Side-chain replacements at a nanobody interface with a barrier-to-autointegration factor-like protein

A leucine projects from a helix of the barrier-to-autointegration factor-like protein of bees (Anthophila), and the nanobody examined here gathers its complementarity-determining regions (CDRs) around it. All structures and binding outcomes described below are computed, and none has been measured.

The target sequence is: MSSTSQKHKNFVAEPMGDKPVTDLAGVGEVLGRRLEAAGFDKAYVVLGQYLVLKKNRELFQEWMKDACSANAKQSSDCYQCLSDWCEEFL

The starting nanobody is: DVQLVESGGGLVQPGGSLRLSCAASGRISRILLAGWFRQAPGKEREFIGAIFWKFDLKYYALSEKGRFTISRDNSKNTLYLQMNSLRPEDTAVYYCAAVVAYSPSGELDMYWGQGTLVTVSS

Predicted starting complex, target first:
């Protein structure tokens, strides 16, 4: 899968550590605040949900819609960011 | 395969505490994430929280924040759930679960324990 955003490239270039949720591709300040309000303030917490959902794209994107009102592009970008990160580091 | 065995459930009075244990065995080196779920009668299974097996980071469902604490003992491959200030609505079967990676498929498997019943009642 090719990446088109610098945010995506930056995120997958290194281990995520304690990076804020807004470092994920597709997650800007608005979605980030909504995720933080739902308890998902760090990128690794979103990774946890991705894993609990067994990397299922449809379930993950529906979860993002429910959790932070993500649109299809935002949730797809976030999914792909996590998927590519996991390919490198998991 | 990974095998998970929960223990520590039982009857407790409101306001009380319990510590649940989950002993993991088998191919535990492939565990990515391990955590706790619960299922009350007539309700869907509910996520409580999880811990990343390899870098000791943990997170909780927002509704459980502050009362429940997840920890683990790497030397015993055991996951714990400390539950404080228990309420009757915490009555449920509590399940330990582990998300495990298999490299050939890129797919994950999820293994579950048998569950341990926690009853919070006078």
């Amino acid at each position: 899968m090719s990446s088109t955003s610098q945010k995506h490239k930056n995120f997958v270039a290194e281990p995520m550590g304690d990076k804020p949720v807004t470092d994920l591709a597709g997650v800007g300040e608005v979605l980030g605040r909504r995720l933080e309000a739902a308890g998902f303030d760090k990128a690794y917490v979103v990774l946890g949900q991705y894993l609990v959902l067994k990397k299922n794209r449809e379930l993950f994107q529906e979860w993002m819609k429910d959790a932070c009102s993500a649109n299809a592009k935002q949730s797809s970008d976030c999914y792909q960011c996590l998927s590519d990160w996991c390919e490198e580091f998991l | 395969d990974v095998q998970l065995v929960e223990s520590g459930g039982g009857l407790v009075q409101p306001g009380g505490s319990l510590r649940l244990s989950c002993a993991a065995s088998g191919r535990i080196s492939r565990i990515l994430l391990a955590g706790w779920f619960r299922q009350a009668p007539g309700k869907e299974r509910e996520f409580i929280g999880a811990i990343f097996w390899k870098f000791d980071l943990k997170y909780y469902a927002l509704s459980e924040k502050g009362r429940f604490t997840i920890s683990r003992d790497n030397s015993k491959n055991t996951l714990y759930l400390q539950m404080n200030s228990l309420r009757p609505e915490d009555t449920a079967v509590y399940y330990c679960a582990a998300v495990v990676a298999y490299s050939p498929s890129g797919e994950l498997d999820m293994y579950w324990g048998q569950g341990t019943l926690v009853t919070v009642s006078s």

Residues are numbered sequentially along each chain, without an antibody scheme. The leucine is target L51, and it meets binder L32 and L33 of CDR1, F52 of CDR2, and V99 and L108 of CDR3. Earlier along the same helix, binder L57 lies against target Y44, while binder Y59 covers target V45 and G48 and hydrogen-bonds to Q49. The framework residue L62 reaches target A38 and G39. Each variant is made from, and compared with, the best design so far, called the template.

The replacement V99A shortens a CDR3 valine that rests against target L51. It is predicted to be strongly deleterious. No reliable complex emerges, which suggests that the valine's methyl groups are needed to help bury the leucine. The starting design remains the template.

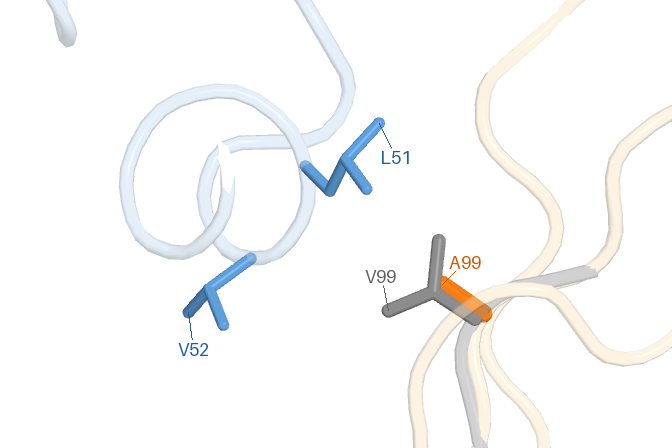
V99A is overlaid on the template pose beside target L51 and V52, with the old side chain in gray, the new one in orange and target residues in blue. In every panel, a dashed line is a polar contact in that particular model; the discussion ignores those that don't recur across predictions.

In I28T/L57Y, the CDR1 isoleucine being replaced has no consistent partner, and the CDR2 leucine touches target Y44. This variant is a much better predicted binder and becomes the template, with both replacements carried forward. Y57 keeps Y44 and extends to the target loop at G17, lying against it and hydrogen-bonding to its backbone. Elsewhere, binder V99 gains target V52, and binder D109 forms a salt bridge with target K54. Because T28 also lacks a steady contact, the tyrosine is the likelier cause, although the two replacements are not separated.

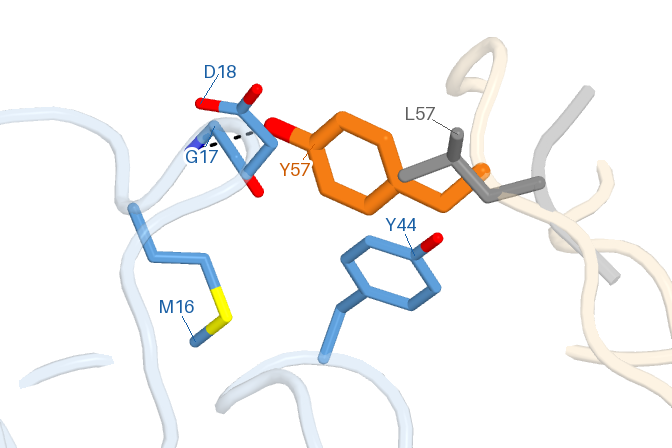
L57Y is shown with target M16, G17, D18 and Y44.

Y59D puts a short acidic side chain in place of the CDR2 ring that covers target V45 and G48. Predicted binding is far poorer, and the nanobody cannot be placed with confidence. A glycine leaves a flat patch on a helix that suits an aromatic ring; aspartate probably fails to cover it and brings a charge that is costly to bury.

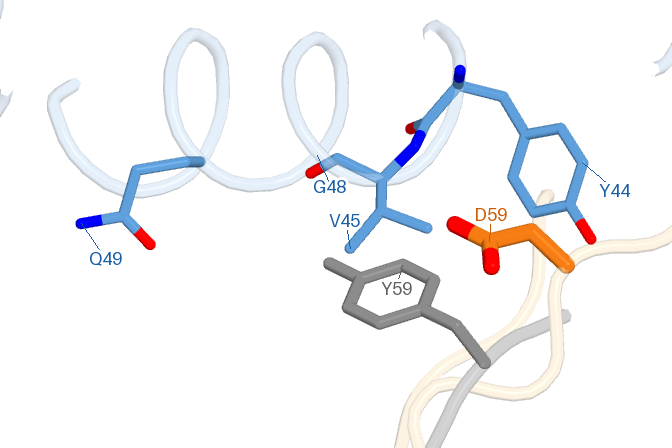
Y59D is overlaid on the template pose near target Y44, V45, G48 and Q49.

The neighbouring CDR2 lysine, which only grazes target Y44, is changed in K58V. The replacement is predicted to be neutral and is not retained. V58 makes a backbone hydrogen bond to Y44, and binder Y57 gains target M16. A main-chain bond requires no particular side chain, and the lysine appears to contribute little.

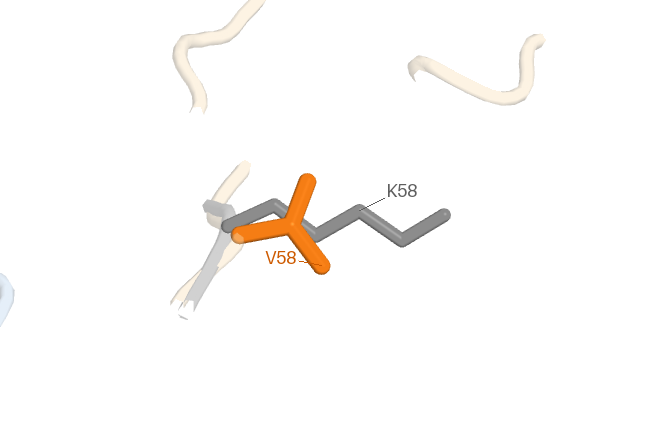
K58V is shown with no target residue near enough to draw.

Y59R/G106D alters both the tyrosine over target V45 and G48 and a CDR3 glycine that brushes target K55. Together the replacements are predicted to be highly deleterious. No dependable arrangement is found, so there is no evidence that the aspartate pairs with K55. Loss of the ring would agree with Y59D, but either change could be responsible.

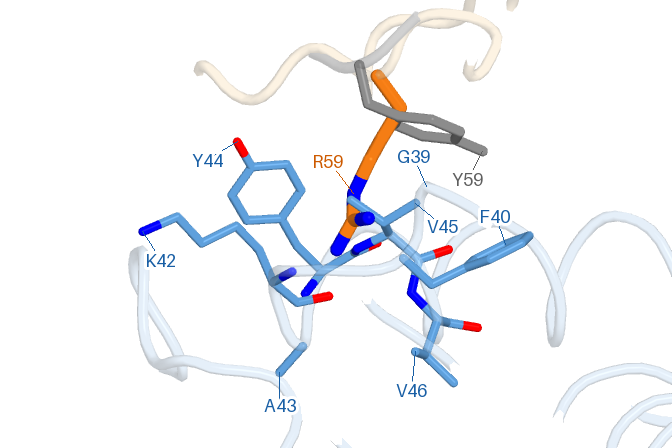
Y59R is overlaid on the template pose near target G39, F40, Y44 and V45.

G106Y changes that glycine alone, placing a large ring at its light contact with target K55. The result is a much poorer predicted binder. Y106 nevertheless makes a backbone hydrogen bond to K55, and lies against target E87 and L90 while bonding to their backbones. Meanwhile binder L33 and F52 lose target L51, and binder F55 loses L90. The new peripheral contacts may come at the expense of central packing, or the loop may need glycine's flexibility.

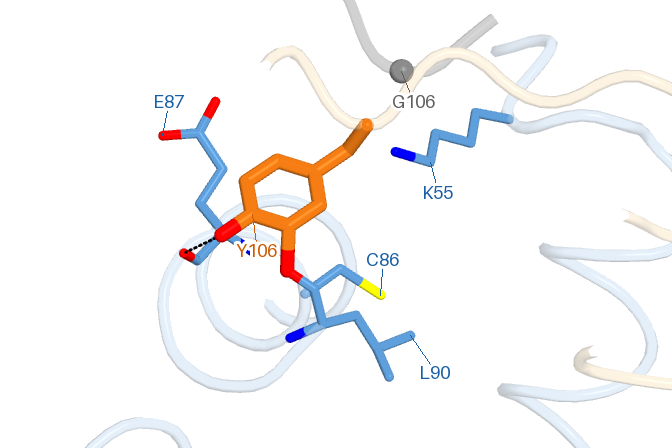
G106Y is shown with target K55, C86, E87 and L90.

In CDR1, L32Y exchanges a leucine that contacts target L51 for a longer, aromatic residue. This is predicted to be strongly deleterious, and no credible complex results. The space beside L51 probably cannot accommodate a rigid ring with a polar tip.

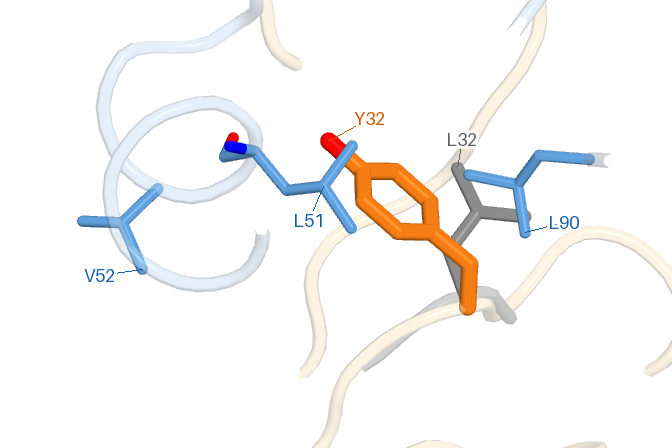
L32Y is overlaid on the template pose beside target L51, V52 and L90.

L108W enlarges the CDR3 leucine that lies against target L51, K54 and K55. The variant is a far poorer predicted binder. The tryptophan keeps target L51 and K54, gives up K55 and reaches Y50 and C86; binder M110 gains target V52, while binder L62 loses target G39. These exchanges do not readily explain so large a decline, but they show that a wider reach need not be an advantage.

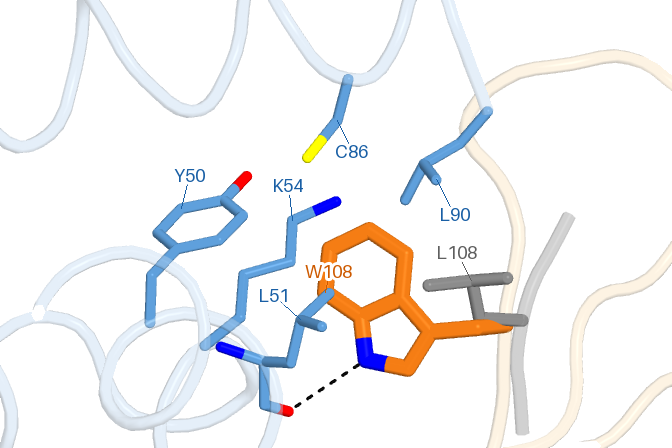
L108W is shown among target Y50, L51, K54, C86 and L90, with the template overlaid on the new pose.

Y57I/L108F replaces the tyrosine that spans target G17 and Y44, along with the same leucine beside target L51, K54 and K55. The pair is predicted to be severely deleterious, leaving the binding geometry uncertain. An isoleucine side chain cannot hydrogen-bond to the target loop, and phenylalanine again puts a ring at binder position 108. Either could account for the result.

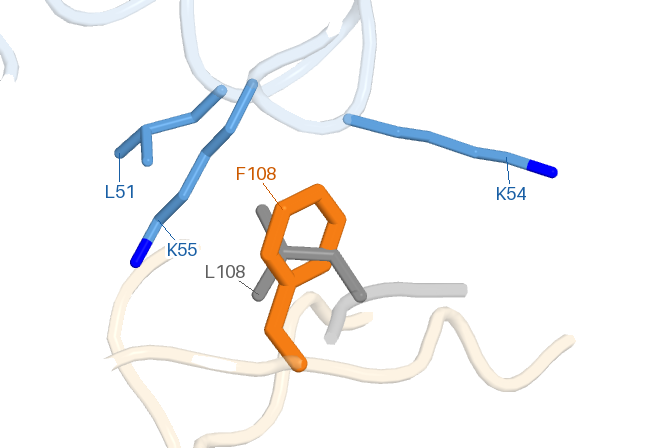
L108F is shown with target L51, K54 and K55.

Binder L33, which sits over target G48 and L51, becomes histidine in L33H. A much poorer predicted binder results, with no well-defined position on the target. The polar imidazole presumably finds little on this nonpolar patch to repay the hydrogen bonds it would lose with water.

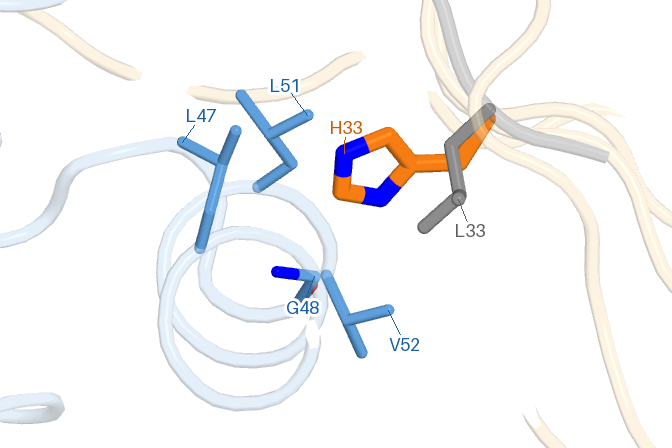
L33H is overlaid on the template pose beside target L47, G48, L51 and V52.

Y57K substitutes a flexible, charged chain for the ring that contacts target Y44 and bonds to the G17 backbone. Its predicted effect is neutral, and the template keeps tyrosine. The lysine still lies along Y44 and now forms a salt bridge with target D18, while several contacts elsewhere are gained or lost. One polar link to this loop can apparently stand in for another.

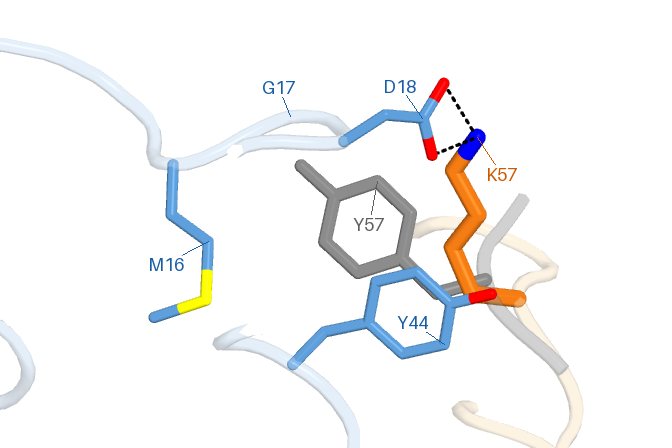
Y57K is shown with target M16, G17, D18 and Y44.

K58V/V99K combines the earlier replacement at the edge of target Y44 with a lysine in place of the valine that touches target L51 and V52. The combination is predicted to be strongly deleterious, and it yields no trustworthy complex. Since K58V alone is neutral on this template, V99K is the probable cause, plausibly because it forces a long, charged side chain into a hydrophobic contact.

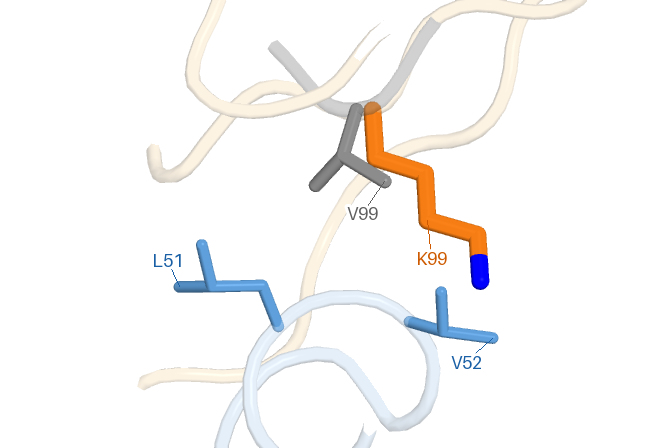
V99K is overlaid on the template pose beside target L51 and V52.

A101I/P104G changes two CDR3 residues that have no consistent contact with the target. The variant is a far poorer predicted binder. Neither new residue engages the target steadily, yet binder F55, L62 and V99 lose target L90, G39 and V52, respectively. The neutral Y57K shows those same losses, so contacts do not explain the outcome. Added bulk or the loss of proline's rigidity may disturb the shape of the loop.

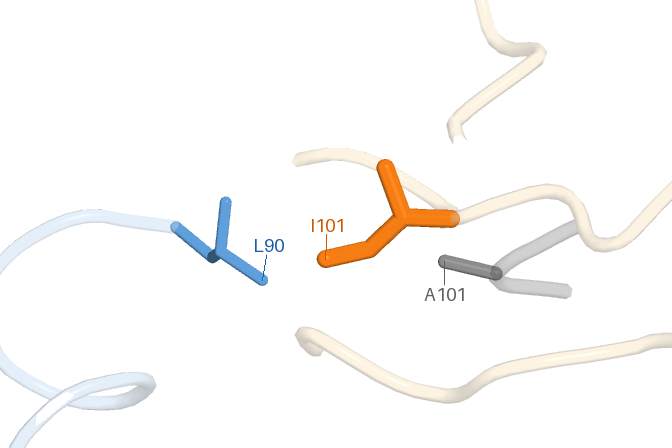
A101I is shown with target L90.

Y57G removes the whole side chain that bridges target Y44 and G17. The removal is predicted to be highly deleterious. Glycine scarcely reaches Y44, and the link to the loop disappears. Binder F55 takes up Y44 but leaves target L90, and binder F52 loses target L51. Set beside Y57K, this suggests that position 57 can do without a ring provided that its side chain still spans helix and loop.

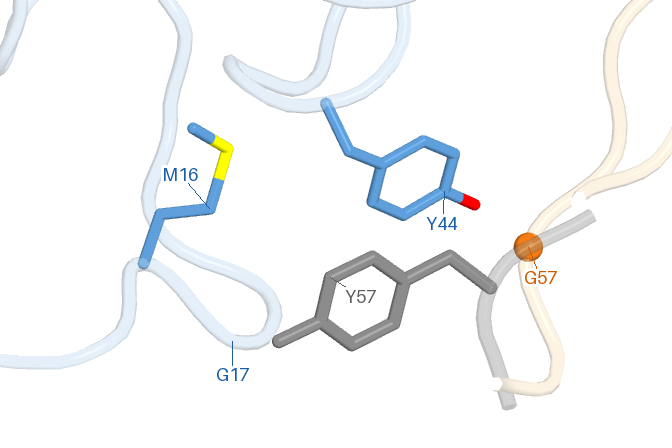
Y57G is shown with target M16, G17 and Y44.

F52I places a smaller, branched side chain where a CDR2 phenylalanine meets target Y44, L47 and L51. The replacement is predicted to be beneficial, and this variant becomes the template. I52 keeps those partners and adds target G48. Binder L33 gains target V52, and the binder's own K54 now lies against target L90 and hydrogen-bonds to the F89 backbone. CDR3 gives up some contact: V99 loses target V52, L108 loses target L51, and the D109 salt bridge breaks. Isoleucine may let CDR2 settle closely enough against the helix to outweigh these losses.

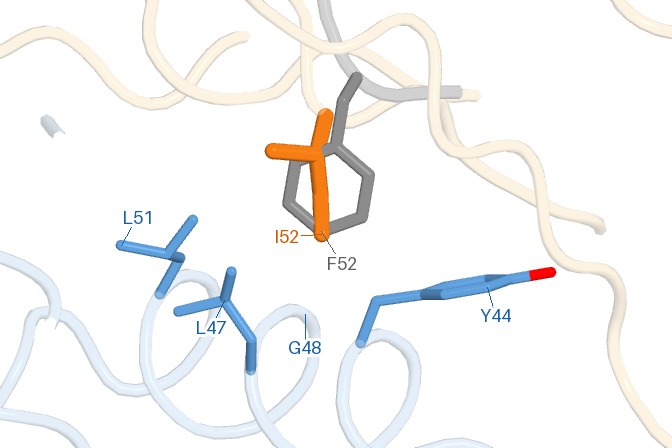
F52I is shown with target Y44, L47, G48 and L51.

On this template, Y59R/G106I replaces the ring over target V45 and G48 and the glycine that skims target K55. Predicted binding is much poorer, with no convincing placement of the nanobody. The two effects cannot be separated, although the result agrees with the earlier single replacements at both positions.

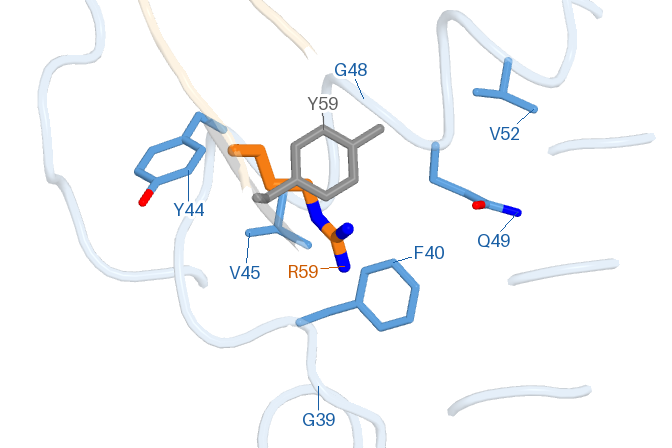
Y59R is shown near target Y44, V45, G48 and Q49.

Y57G is next made in the presence of I52, where the tyrosine touches target M16, G17 and Y44 and bonds to the G17 backbone. Again it is predicted to be strongly deleterious. Glycine retains only a glancing contact with Y44, and the nanobody shifts: framework F37 and F47 meet target V52, while binder L33 and I52 lose target L51. The tyrosine therefore seems to help fix the orientation of the whole binder.

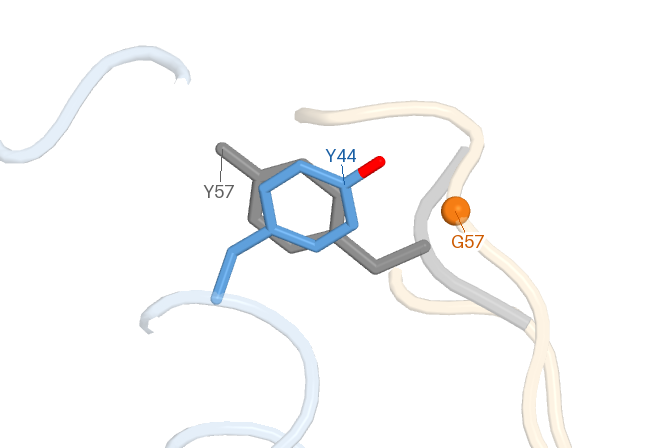
Y57G is shown beside target Y44, with the template overlaid on the new pose.

L32V shortens by one carbon the CDR1 leucine that rests on target L51. The variant is a poorer predicted binder, though the decline is smaller than that seen for L32Y. Valine hardly reaches L51, which suggests that length matters here as well as hydrophobicity.

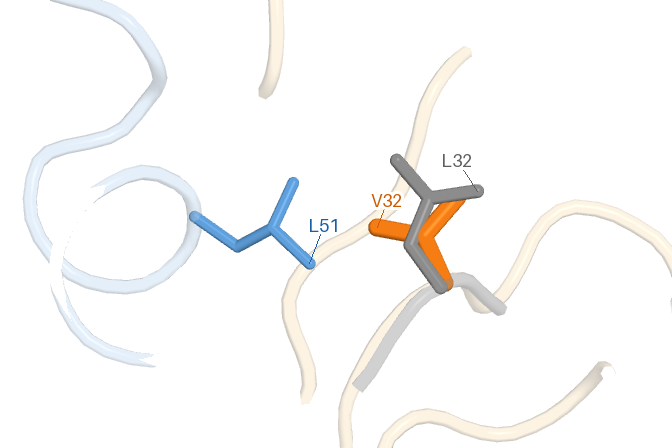
L32V is shown with target L51.

L33Y/F55L enlarges the leucine over target G48, L51 and V52, and reduces the CDR2 phenylalanine that lies among target P15, W85, F89 and L90. These replacements are predicted to be very deleterious, and no reliable structure of the complex is obtained. Crowding at the helix and loss of aromatic packing are both plausible, and this variant does not distinguish them.

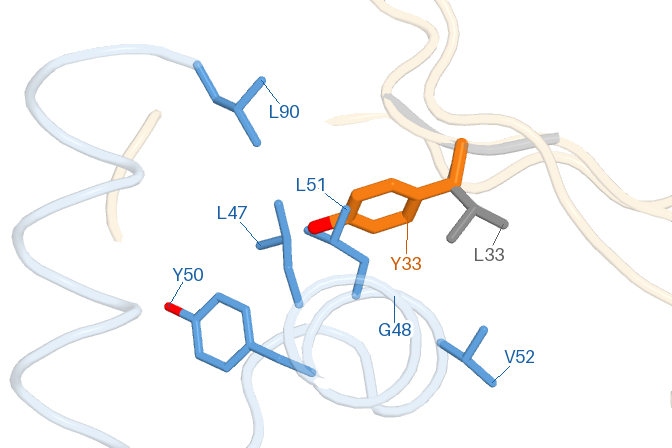
L33Y is overlaid on the template pose near target L47, G48, L51 and V52.

The best design overall is I28T/F52I/L57Y, a far better predicted binder than the starting nanobody, with a confidently modelled interface.

Its sequence is: DVQLVESGGGLVQPGGSLRLSCAASGRTSRILLAGWFRQAPGKEREFIGAIIWKFDYKYYALSEKGRFTISRDNSKNTLYLQMNSLRPEDTAVYYCAAVVAYSPSGELDMYWGQGTLVTVSS

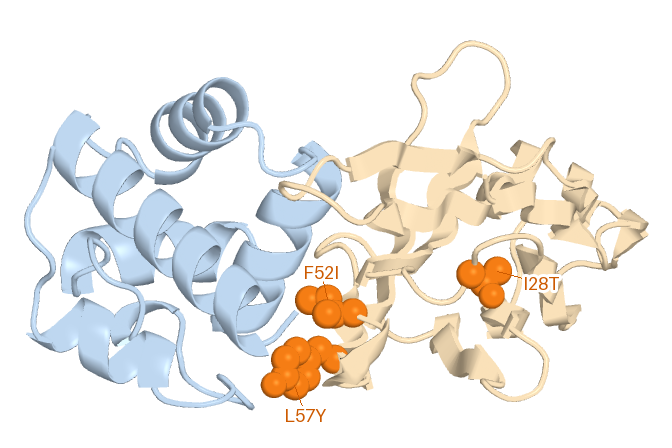
The final complex is shown with the target in pale blue, the binder in pale orange and the side chains that differ from the start as orange spheres.

The predictions favor a binder that encloses target L51 and the adjoining helix face with closely fitted aliphatic side chains: leucine at binder positions 32 and 33, isoleucine at 52 and valine at 99. Beside this core they favor tyrosine at 59, over target V45 and G48, and a long side chain with a polar tip at 57, either tyrosine or lysine, that lies along target Y44 and bonds to the loop at G17 or D18. Leucine is preferred at 108, against target K54 and K55. Binder K54 and F55 engage the target's C-terminal residues, though neither is tested alone.

The predictions disfavor shortening the side chains at binder positions 32, 57 and 99, bringing charged or polar groups onto the nonpolar helix face, and adding aromatic bulk at 32, 106 or 108. They also favor leaving the A101 and P104 pair and G106 as they are, even though these CDR3 residues make little direct contact. On this target, a close fit around the central helix is expected to matter more than additional contacts at its rim.